# Fitting a minibinder to a post-transcriptional regulator

How can a binder cover a nonpolar surface while accommodating the charges around it? The site on this target, a post-transcriptional regulator from the Terrabacteria group, is mostly helical and mixes alanine, valine and leucine with glutamate, aspartate and arginine. Burying nonpolar groups is generally favorable, whereas taking water from an unpaired charge is costly.

All structures and binding effects here are computed estimates that only experiments could confirm.

Target sequence: MDFEFSSKEELYQRVKPALRAKAMELKRLGYSHIKENDVWNYLIETKWCKAHDLMLSDIVNDILRANNEKIDMYLKEKLNGDRTQYFDKNLEIL

Starting 65-residue binder: HLNFFLKLKGKNMKYSKKEIKEIIDEAIKFAKESKDPKSMIAILGIFAKKMGPEAEKEFKKRLNQ

Co-folded model of the target and the binder:
Amino acid sequence: MDFEFSSKEELYQRVKPALRAKAMELKRLGYSHIKENDVWNYLIETKWCKAHDLMLSDIVNDILRANNEKIDMYLKEKLNGDRTQYFDKNLEIL
Amino acid sequence: HLNFFLKLKGKNMKYSKKEIKEIIDEAIKFAKESKDPKSMIAILGIFAKKMGPEAEKEFKKRLNQ
Repeated sequence: MDFEFSSKEELYQRVKPALRAKAMELKRLGYSHIKENDVWNYLIETKWCKAHDLMLSDIVNDILRANNEKIDMYLKEKLNGDRTQYFDKNLEIL
Repeated sequence: HLNFFLKLKGKNMKYSKKEIKEIIDEAIKFAKESKDPKSMIAILGIFAKKMGPEAEKEFKKRLNQ
């Protein structure tokens, strides 16, 4: 039987155990703040949004091989960006 | 932006026997290099079982090598 992915949720559920494995390894390495969703969003925003003809094997390999420090930097930039955007709205008043 | 998911909607993402082996090879490598290989093997075994009996068979085979 062929496996077909018709939605983001279906793909996420298929690779969720790989995301869990990566997040647990990140926790053991001292990145306890990085969760499954963070790894997923990192790869979508930095790699998969520009990709063509992705195979499931590519997705699983990207999850397991993702660079831990780059994920950490991505999260730090995302949090700083959110705070900067919040302060930028307040600057419009000035 | 949903560009990634729009690309997936138009594709039939099927597992070949070759792709199953590639996925299992990487999972085993990741587990063996982990700080806690026993726990990692258990979690990735659940992943292999979810993929189907051929993937589970390959996973168990590779653990014995």

## Glutamate 22 to lysine

Binder Glu22, in helix 2, only grazes target Ser57. Does lysine here make the binder stickier?

Yes, it is predicted to be stickier. Lys22 rests against Ser57 and the pose shifts, although two contacts elsewhere are lost. A positive charge probably suits the nearby target Asp58 better than a negative one. This variant becomes the current lead.

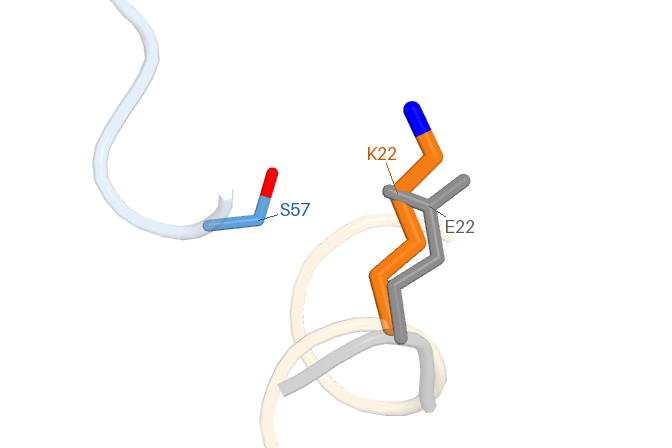
Glutamate 22 to lysine beside target Ser57, with the old side chain gray, the new one orange and target residues blue. Only one of the repeated predictions is pictured each time, with dashes for its possible hydrogen bonds; the text counts only contacts that most of the models share.

## Glutamate 26 to alanine

Binder Glu26, one turn along helix 2, lies against target Asn61, Leu64 and Arg65. Does the alanine variant hold on as well as the current lead?

Yes, and the prediction is that it holds even better. Ala26 only brushes those residues, so added contact is not the explanation. Alanine may help by favoring the helix and removing a charge beside nonpolar Leu64. The mutation is carried forward.

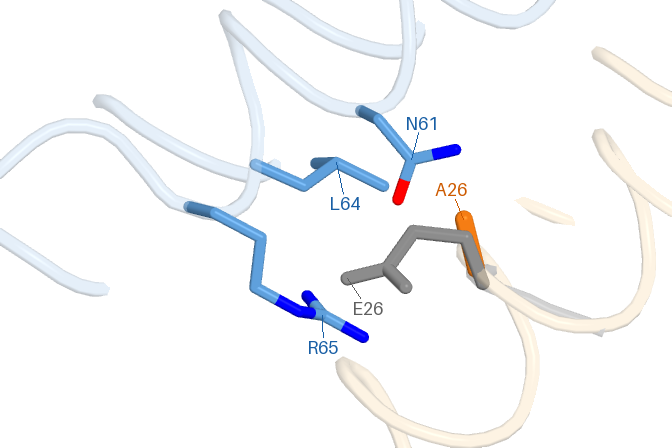
Glutamate 26 to alanine, with target Asn61, Leu64 and Arg65.

## Leucine 44 to tryptophan

Binder Leu44, in helix 3, sits on target Ala21. Does tryptophan compromise binding?

Yes, predicted binding is severely compromised. Trp44 reaches target Ala18, Ala21, Val60 and Leu64, but binder Phe30 and Lys35 lose contacts, including a backbone hydrogen bond. The bulky ring probably crowds a closely fitted region. Leucine stays.

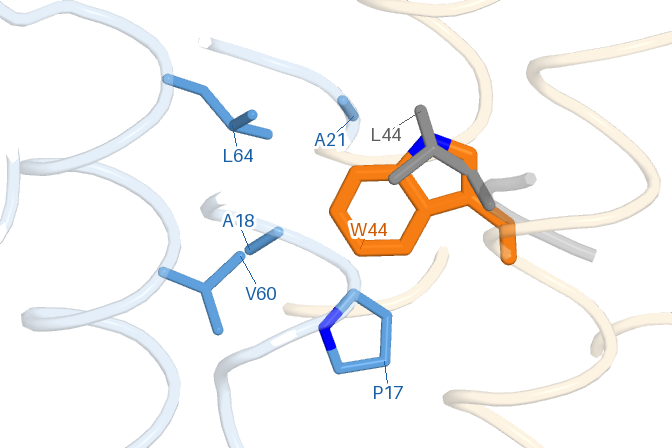
Leucine 44 to tryptophan, with target Pro17, Ala18, Ala21, Val60 and Leu64.

## Lysine 35 to tyrosine

Binder Lys35, in a loop, touches target Arg28 and Leu29. It hydrogen-bonds to the Arg28 backbone and, through its own backbone, to target Glu25. With tyrosine, is binding more or less avid?

Apparently neither; computed binding looks unchanged. The pose shifts, and Tyr35 keeps these contacts except the hydrogen bond to Arg28. Its ring can plausibly stand in for lysine's hydrocarbon stem. The mutation is not kept.

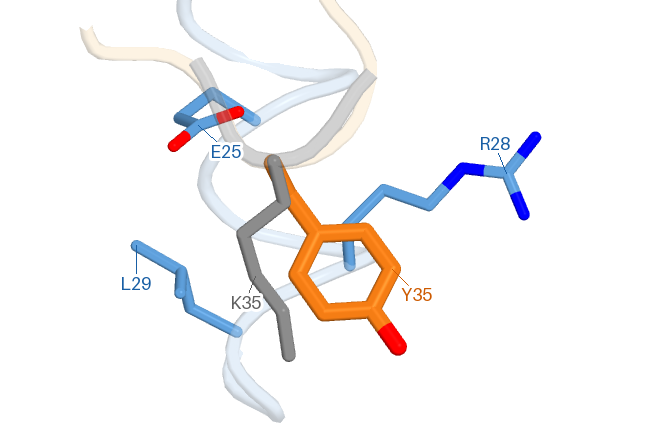
Lysine 35 to tyrosine, with target Glu25, Arg28 and Leu29.

## Isoleucine 23 to phenylalanine

Binder Ile23, in helix 2, nestles against target Leu56, Ser57 and Val60. Does phenylalanine make the binder stickier?

No, it is predicted to be far less sticky. No reliable bound arrangement emerges, so new contacts cannot be assigned. Both residues are nonpolar, which suggests that size and shape matter here. Isoleucine stays.

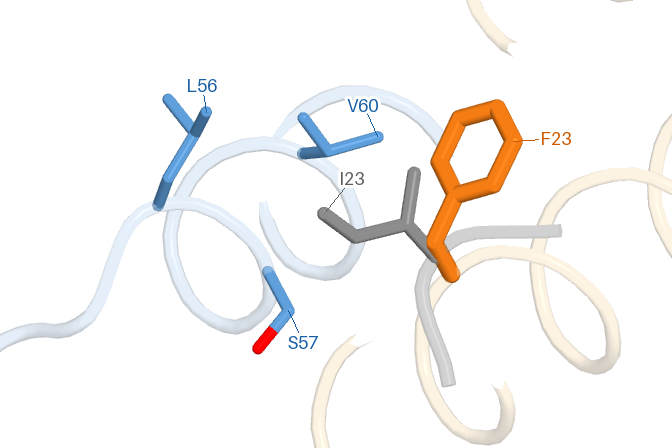
Isoleucine 23 to phenylalanine, with target Leu56, Ser57 and Val60.

## Phenylalanine 30 to tyrosine and phenylalanine 47 to histidine

Binder Phe30, in helix 2, contacts target Ala21, Lys22, Glu25 and Leu64. Binder Phe47, in helix 3, covers target Pro17 and Val60. With tyrosine and histidine in their respective places, does the binder hold on as well?

No, its predicted hold is much weaker, and the complex cannot be modelled with confidence. Both mutations bring polar groups to largely nonpolar patches, a likely cost, but this trial cannot apportion the blame. Neither is kept.

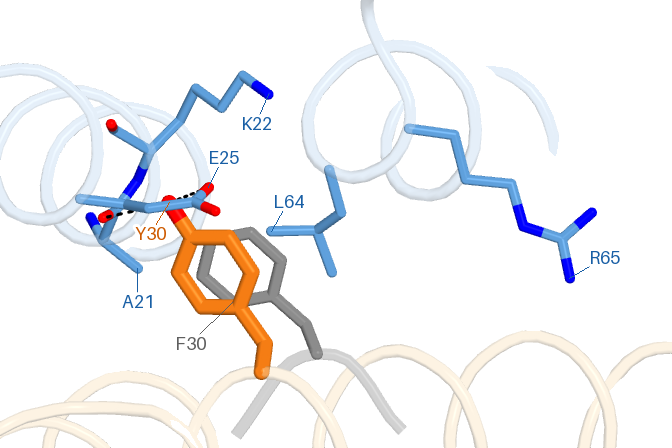
Phenylalanine 30 to tyrosine, with target Ala21, Lys22, Glu25, Leu64 and Arg65.

## Lysine 35 to arginine

Binder Lys35 links its loop to target Glu25, Arg28 and Leu29. Does arginine compromise binding?

No, modelled binding is intact. Arg35 keeps the Leu29 contact and the bond to the Arg28 backbone, but loses the Glu25 bond and the packing against Arg28. Taken with tyrosine, this suggests a tolerant position. The current lead keeps lysine.

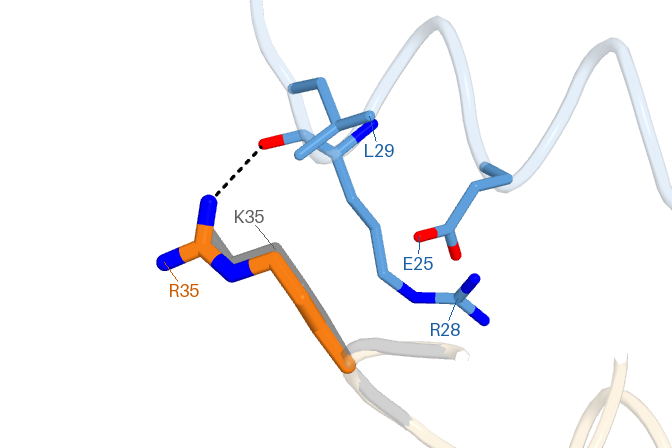
Lysine 35 to arginine, with target Glu25, Arg28 and Leu29.

## Alanine 27 to glycine and glutamate 33 to aspartate

In binder helix 2, Ala27 skims target Leu64 and Glu33 skims target Glu25. After they become glycine and aspartate, does the binder bind more or less avidly?

Less avidly, the prediction suggests. Gly27 still skims Leu64, Asp33 has no lasting contact, and binder Leu44 leaves target Ala21. Both replacements favor helices less and may loosen this one, though their effects are not separated. Both are dropped.

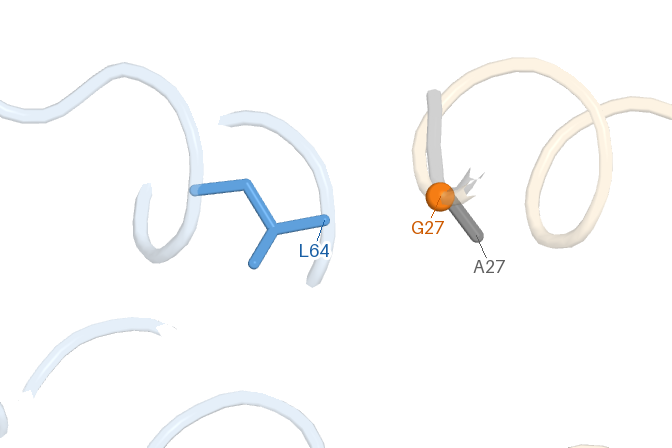
Alanine 27 to glycine, with target Leu64.

## Asparagine 12 to arginine

Binder Asn12, in the loop after helix 1, has no persistent target contact in the current lead. Does arginine make the binder stickier?

No, it is predicted to be about equally sticky. Arg12 finds no regular partner either, and presumably remains in water. Asparagine stays.

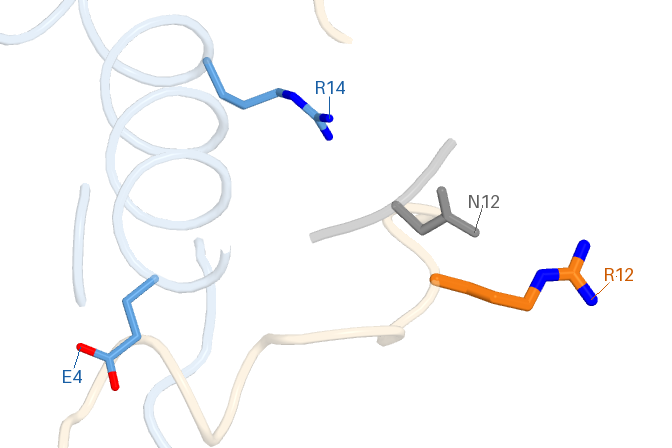
Asparagine 12 to arginine, with target Glu4 and Arg14.

## Phenylalanine 5 to arginine

Binder Phe5, in helix 1, leans on target Lys8 and Leu11. Does the arginine variant still hold on as well?

Yes, about as well in the computed comparison. The pose shifts, Arg5 makes no stable contact, and binder Phe4 and Leu8 each lose one. Such losses without a penalty suggest that this part of helix 1 contributes little. The mutation is not adopted.

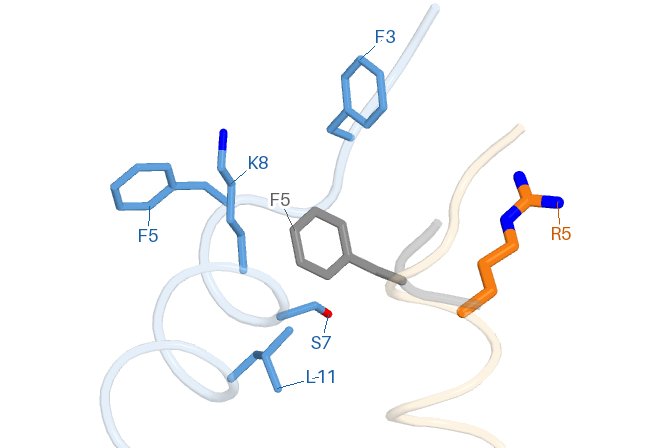
Phenylalanine 5 to arginine, with target residues including Ser7, Lys8 and Leu11.

## Phenylalanine 30 to isoleucine

The ring of binder Phe30 spans target Ala21, Lys22, Glu25 and Leu64. Does isoleucine compromise binding?

Yes, predicted binding falls sharply, and no dependable pose is found. A shorter, branched side chain probably cannot bridge these residues as the flat ring does. This single mutation points to Phe30 mattering in its own right, and phenylalanine stays.

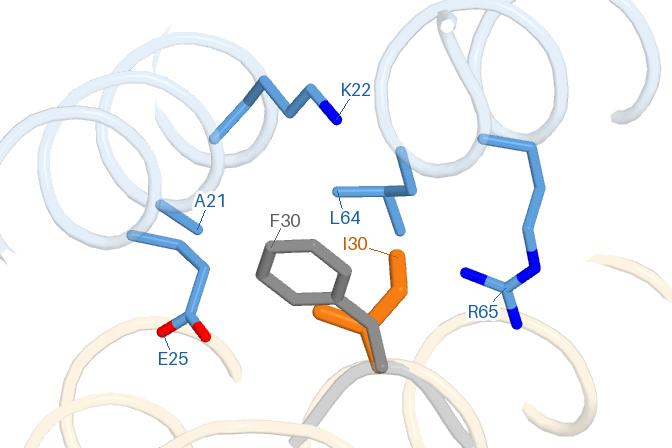
Phenylalanine 30 to isoleucine, overlaid on the earlier pose, with target Ala21, Lys22, Glu25, Leu64 and Arg65.

## Asparagine 12 to aspartate

Binder Asn12 lacks a steady partner on the target. With negatively charged aspartate in this loop, is binding more or less avid?

Neither, it seems; predicted binding is much the same. Asp12 is also unengaged, while binder Met40 loses its contact with target Glu25. Tolerance of either charge fits an exposed position. The current lead is unchanged.

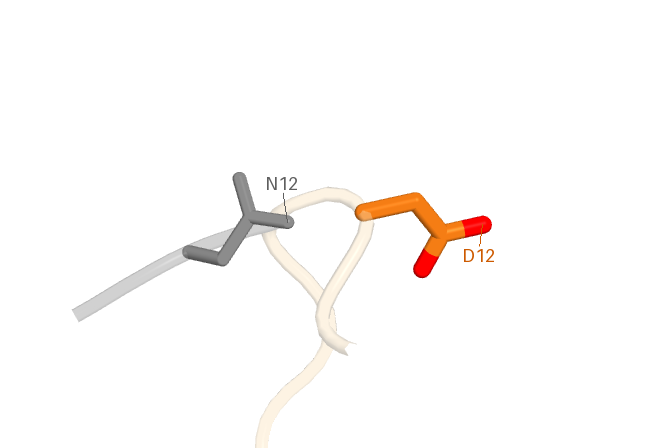
Asparagine 12 to aspartate, with the old binder overlaid on the new pose and no target residue close enough to draw.

## Isoleucine 43 to threonine and lysine 50 to threonine

In binder helix 3, Ile43 contacts target Ala21 and Met24, while Lys50 just reaches target Gln13 and Pro17. Do threonines at both positions make the binder stickier?

Yes, the pair is computed to be stickier. Thr43 keeps both contacts, Thr50 has no lasting one, and binder Ala26 settles against target Asn61. Smaller side chains may let the helices seat more closely, but neither mutation can be credited alone. Both join the current lead.

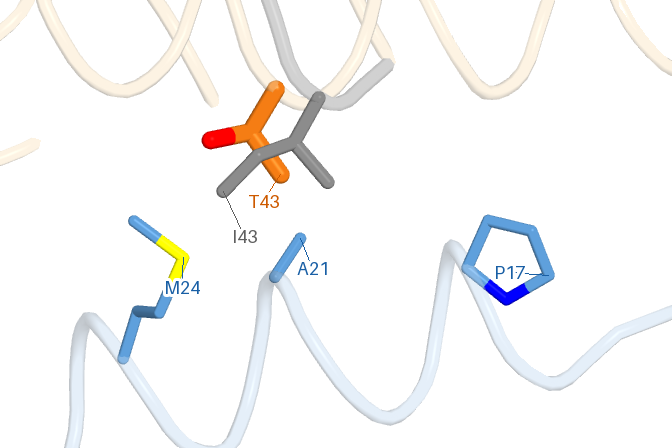
Isoleucine 43 to threonine, with target Pro17, Ala21 and Met24.

## Lysine 11 to glycine

Binder Lys11, at the end of helix 1, makes no sustained target contact in the current lead. Does the glycine variant hold on as well?

Yes, it is expected to hold about as well. In a shifted pose, Gly11 grazes target Glu4, and binder Ala26 parts from target Asn61. The lysine side chain seems dispensable, but with no gain the mutation is set aside.

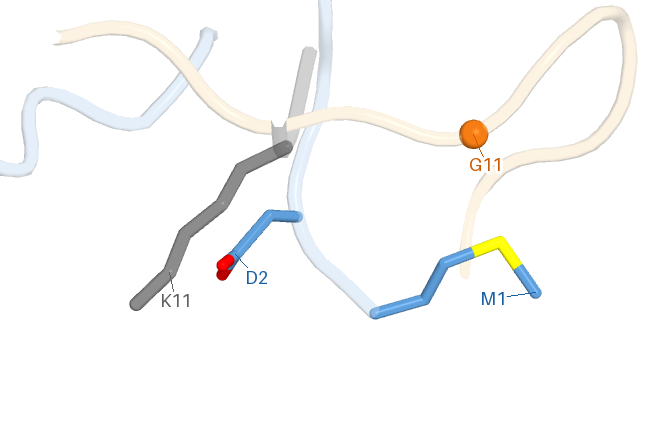
Lysine 11 to glycine, with target Met1 and Asp2 and the old binder overlaid on the new pose.

## Leucine 6 to phenylalanine

Binder Leu6, in helix 1, does not consistently touch the target. Does phenylalanine compromise binding?

No, predicted binding stays about level. Phe6 meets target Leu11 and Leu54 as the pose shifts, while binder Phe5 leaves target Lys8 and binder Ala26 leaves target Asn61. Gains and losses may cancel. Leucine stays.

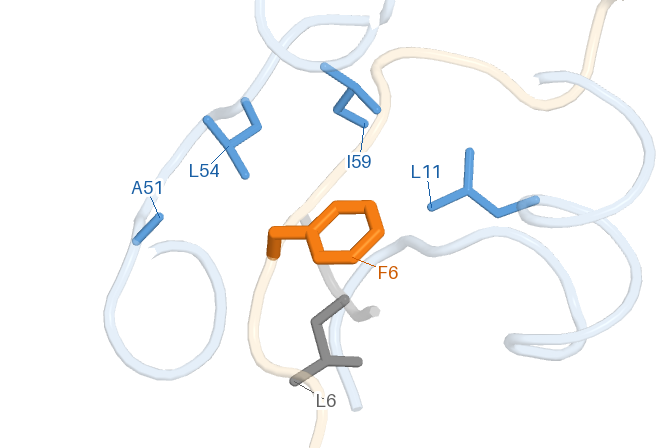
Leucine 6 to phenylalanine, with target Leu11, Ala51, Leu54 and Ile59 and the old binder overlaid on the new pose.

## Lysine 22 to arginine

Binder Lys22, in helix 2, rests on target Ser57. After mutation to arginine, does the binder bind more or less avidly?

Apparently neither; modelled binding hardly changes. The pose shifts, and Arg22 adds a hydrogen bond to Ser57 and a salt bridge with target Asp58. Lysine may already supply the benefit of positive charge, and exposed polar bonds must compete with water. Lysine is retained.

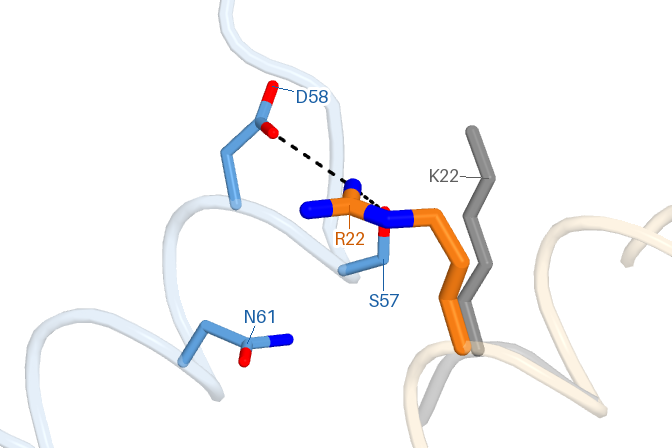
Lysine 22 to arginine, with target Ser57, Asp58 and Asn61.

## Leucine 44 to phenylalanine

Binder Leu44 faces the small methyl group of target Ala21. Does phenylalanine make the binder stickier?

No, it is predicted to be less sticky. Phe44 adds target Leu64, but binder Thr43 gives up target Met24 to binder Met40, and binder Ala26 loses target Asn61. As with tryptophan, extra bulk seems to displace neighbors, though the penalty is milder. Leucine stays.

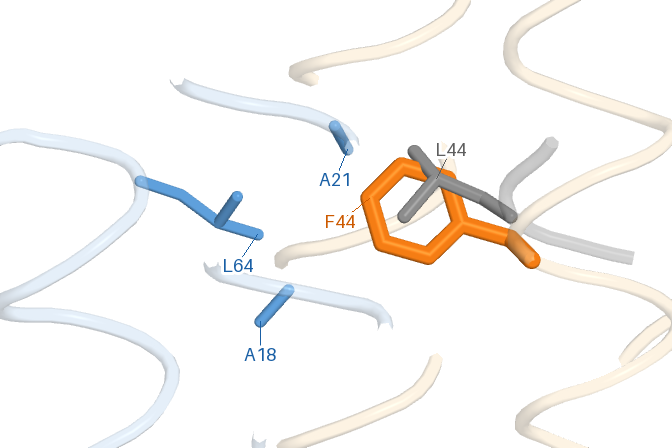
Leucine 44 to phenylalanine, with target Ala18, Ala21 and Leu64.

## Leucine 44 to glutamate

The contact between binder Leu44 and target Ala21 is nonpolar. Does a variant with glutamate, similar in size but charged, hold on as well?

No, its computed hold is far poorer, with no trustworthy bound structure. Burying an unpaired carboxylate is the likely cost. Together, the three replacements suggest that this position needs both moderate size and nonpolar character. The mutation is discarded.

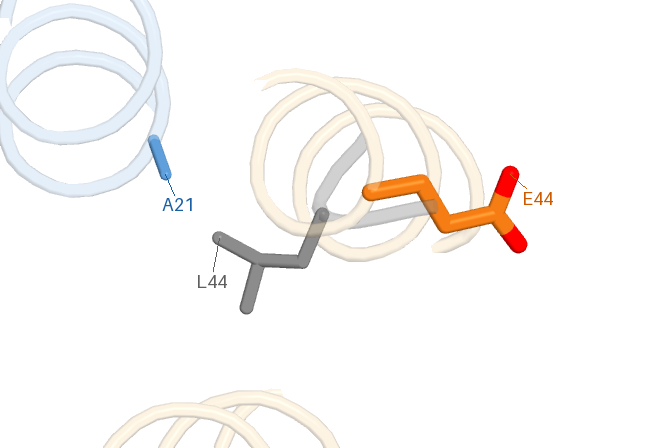
Leucine 44 to glutamate, with target Ala21.

## Serine 34 to threonine

Binder Ser34, in the loop after helix 2, hydrogen-bonds to target Glu25. Does threonine compromise binding?

Yes, predicted binding is compromised. Thr34 keeps that bond, but binder Lys35 loses its backbone bond to Glu25 and its packing against target Arg28, and binder Ala26 loses target Asn61. The added methyl group may distort the loop. Serine stays.

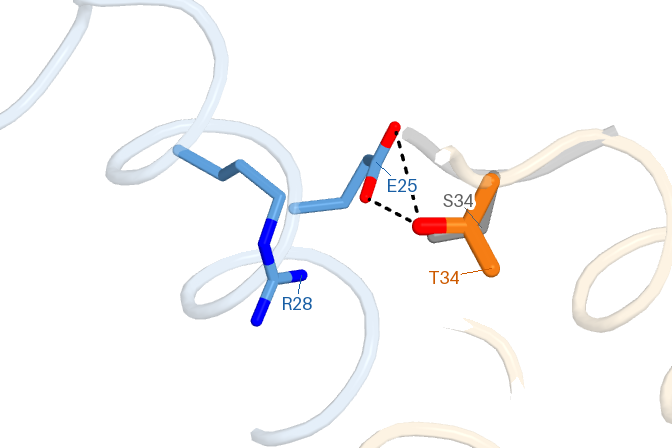
Serine 34 to threonine, with target Glu25 and Arg28.

## What this target wants from a binder

The best design combines glutamate 22 to lysine, glutamate 26 to alanine, isoleucine 43 to threonine and lysine 50 to threonine. It is predicted to bind far better than the start, with a confidently modelled interface.

Final sequence: HLNFFLKLKGKNMKYSKKEIKKIIDAAIKFAKESKDPKSMIATLGIFAKTMGPEAEKEFKKRLNQ

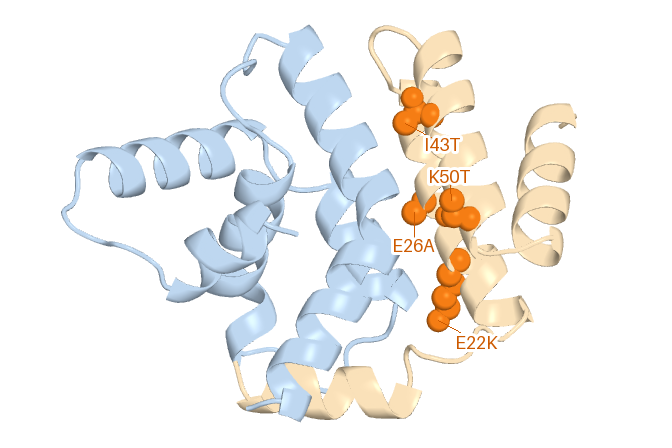
The final complex, with the target pale blue, the binder pale orange and the side chains that differ from the start as orange spheres.

The predictions favor a closely fitted nonpolar core: binder Ile23 against target Leu56 and Val60, binder Phe30 between target Ala21 and Leu64, and binder Leu44 on Ala21. Binder Phe47 extends this patch over target Pro17, though it is never tested alone. At the edges, binder Glu19 hydrogen-bonds to target Ser57, while binder Ser34 and the Lys35 backbone engage target Glu25.

Around that core, they favor a positive side chain at binder position 22, alanine over glutamate at 26, and the threonine pair at 43 and 50. Positions 5, 6, 11, 12 and 35 accept the mutations tried without benefit. The predictions disfavor aromatic bulk at 23 or 44, negative charge at 44, isoleucine at 30, branching at 34, and the pairing of glycine at 27 with aspartate at 33. Extra contact alone does not ensure better predicted binding, so a new side chain should also preserve its neighbors' fit.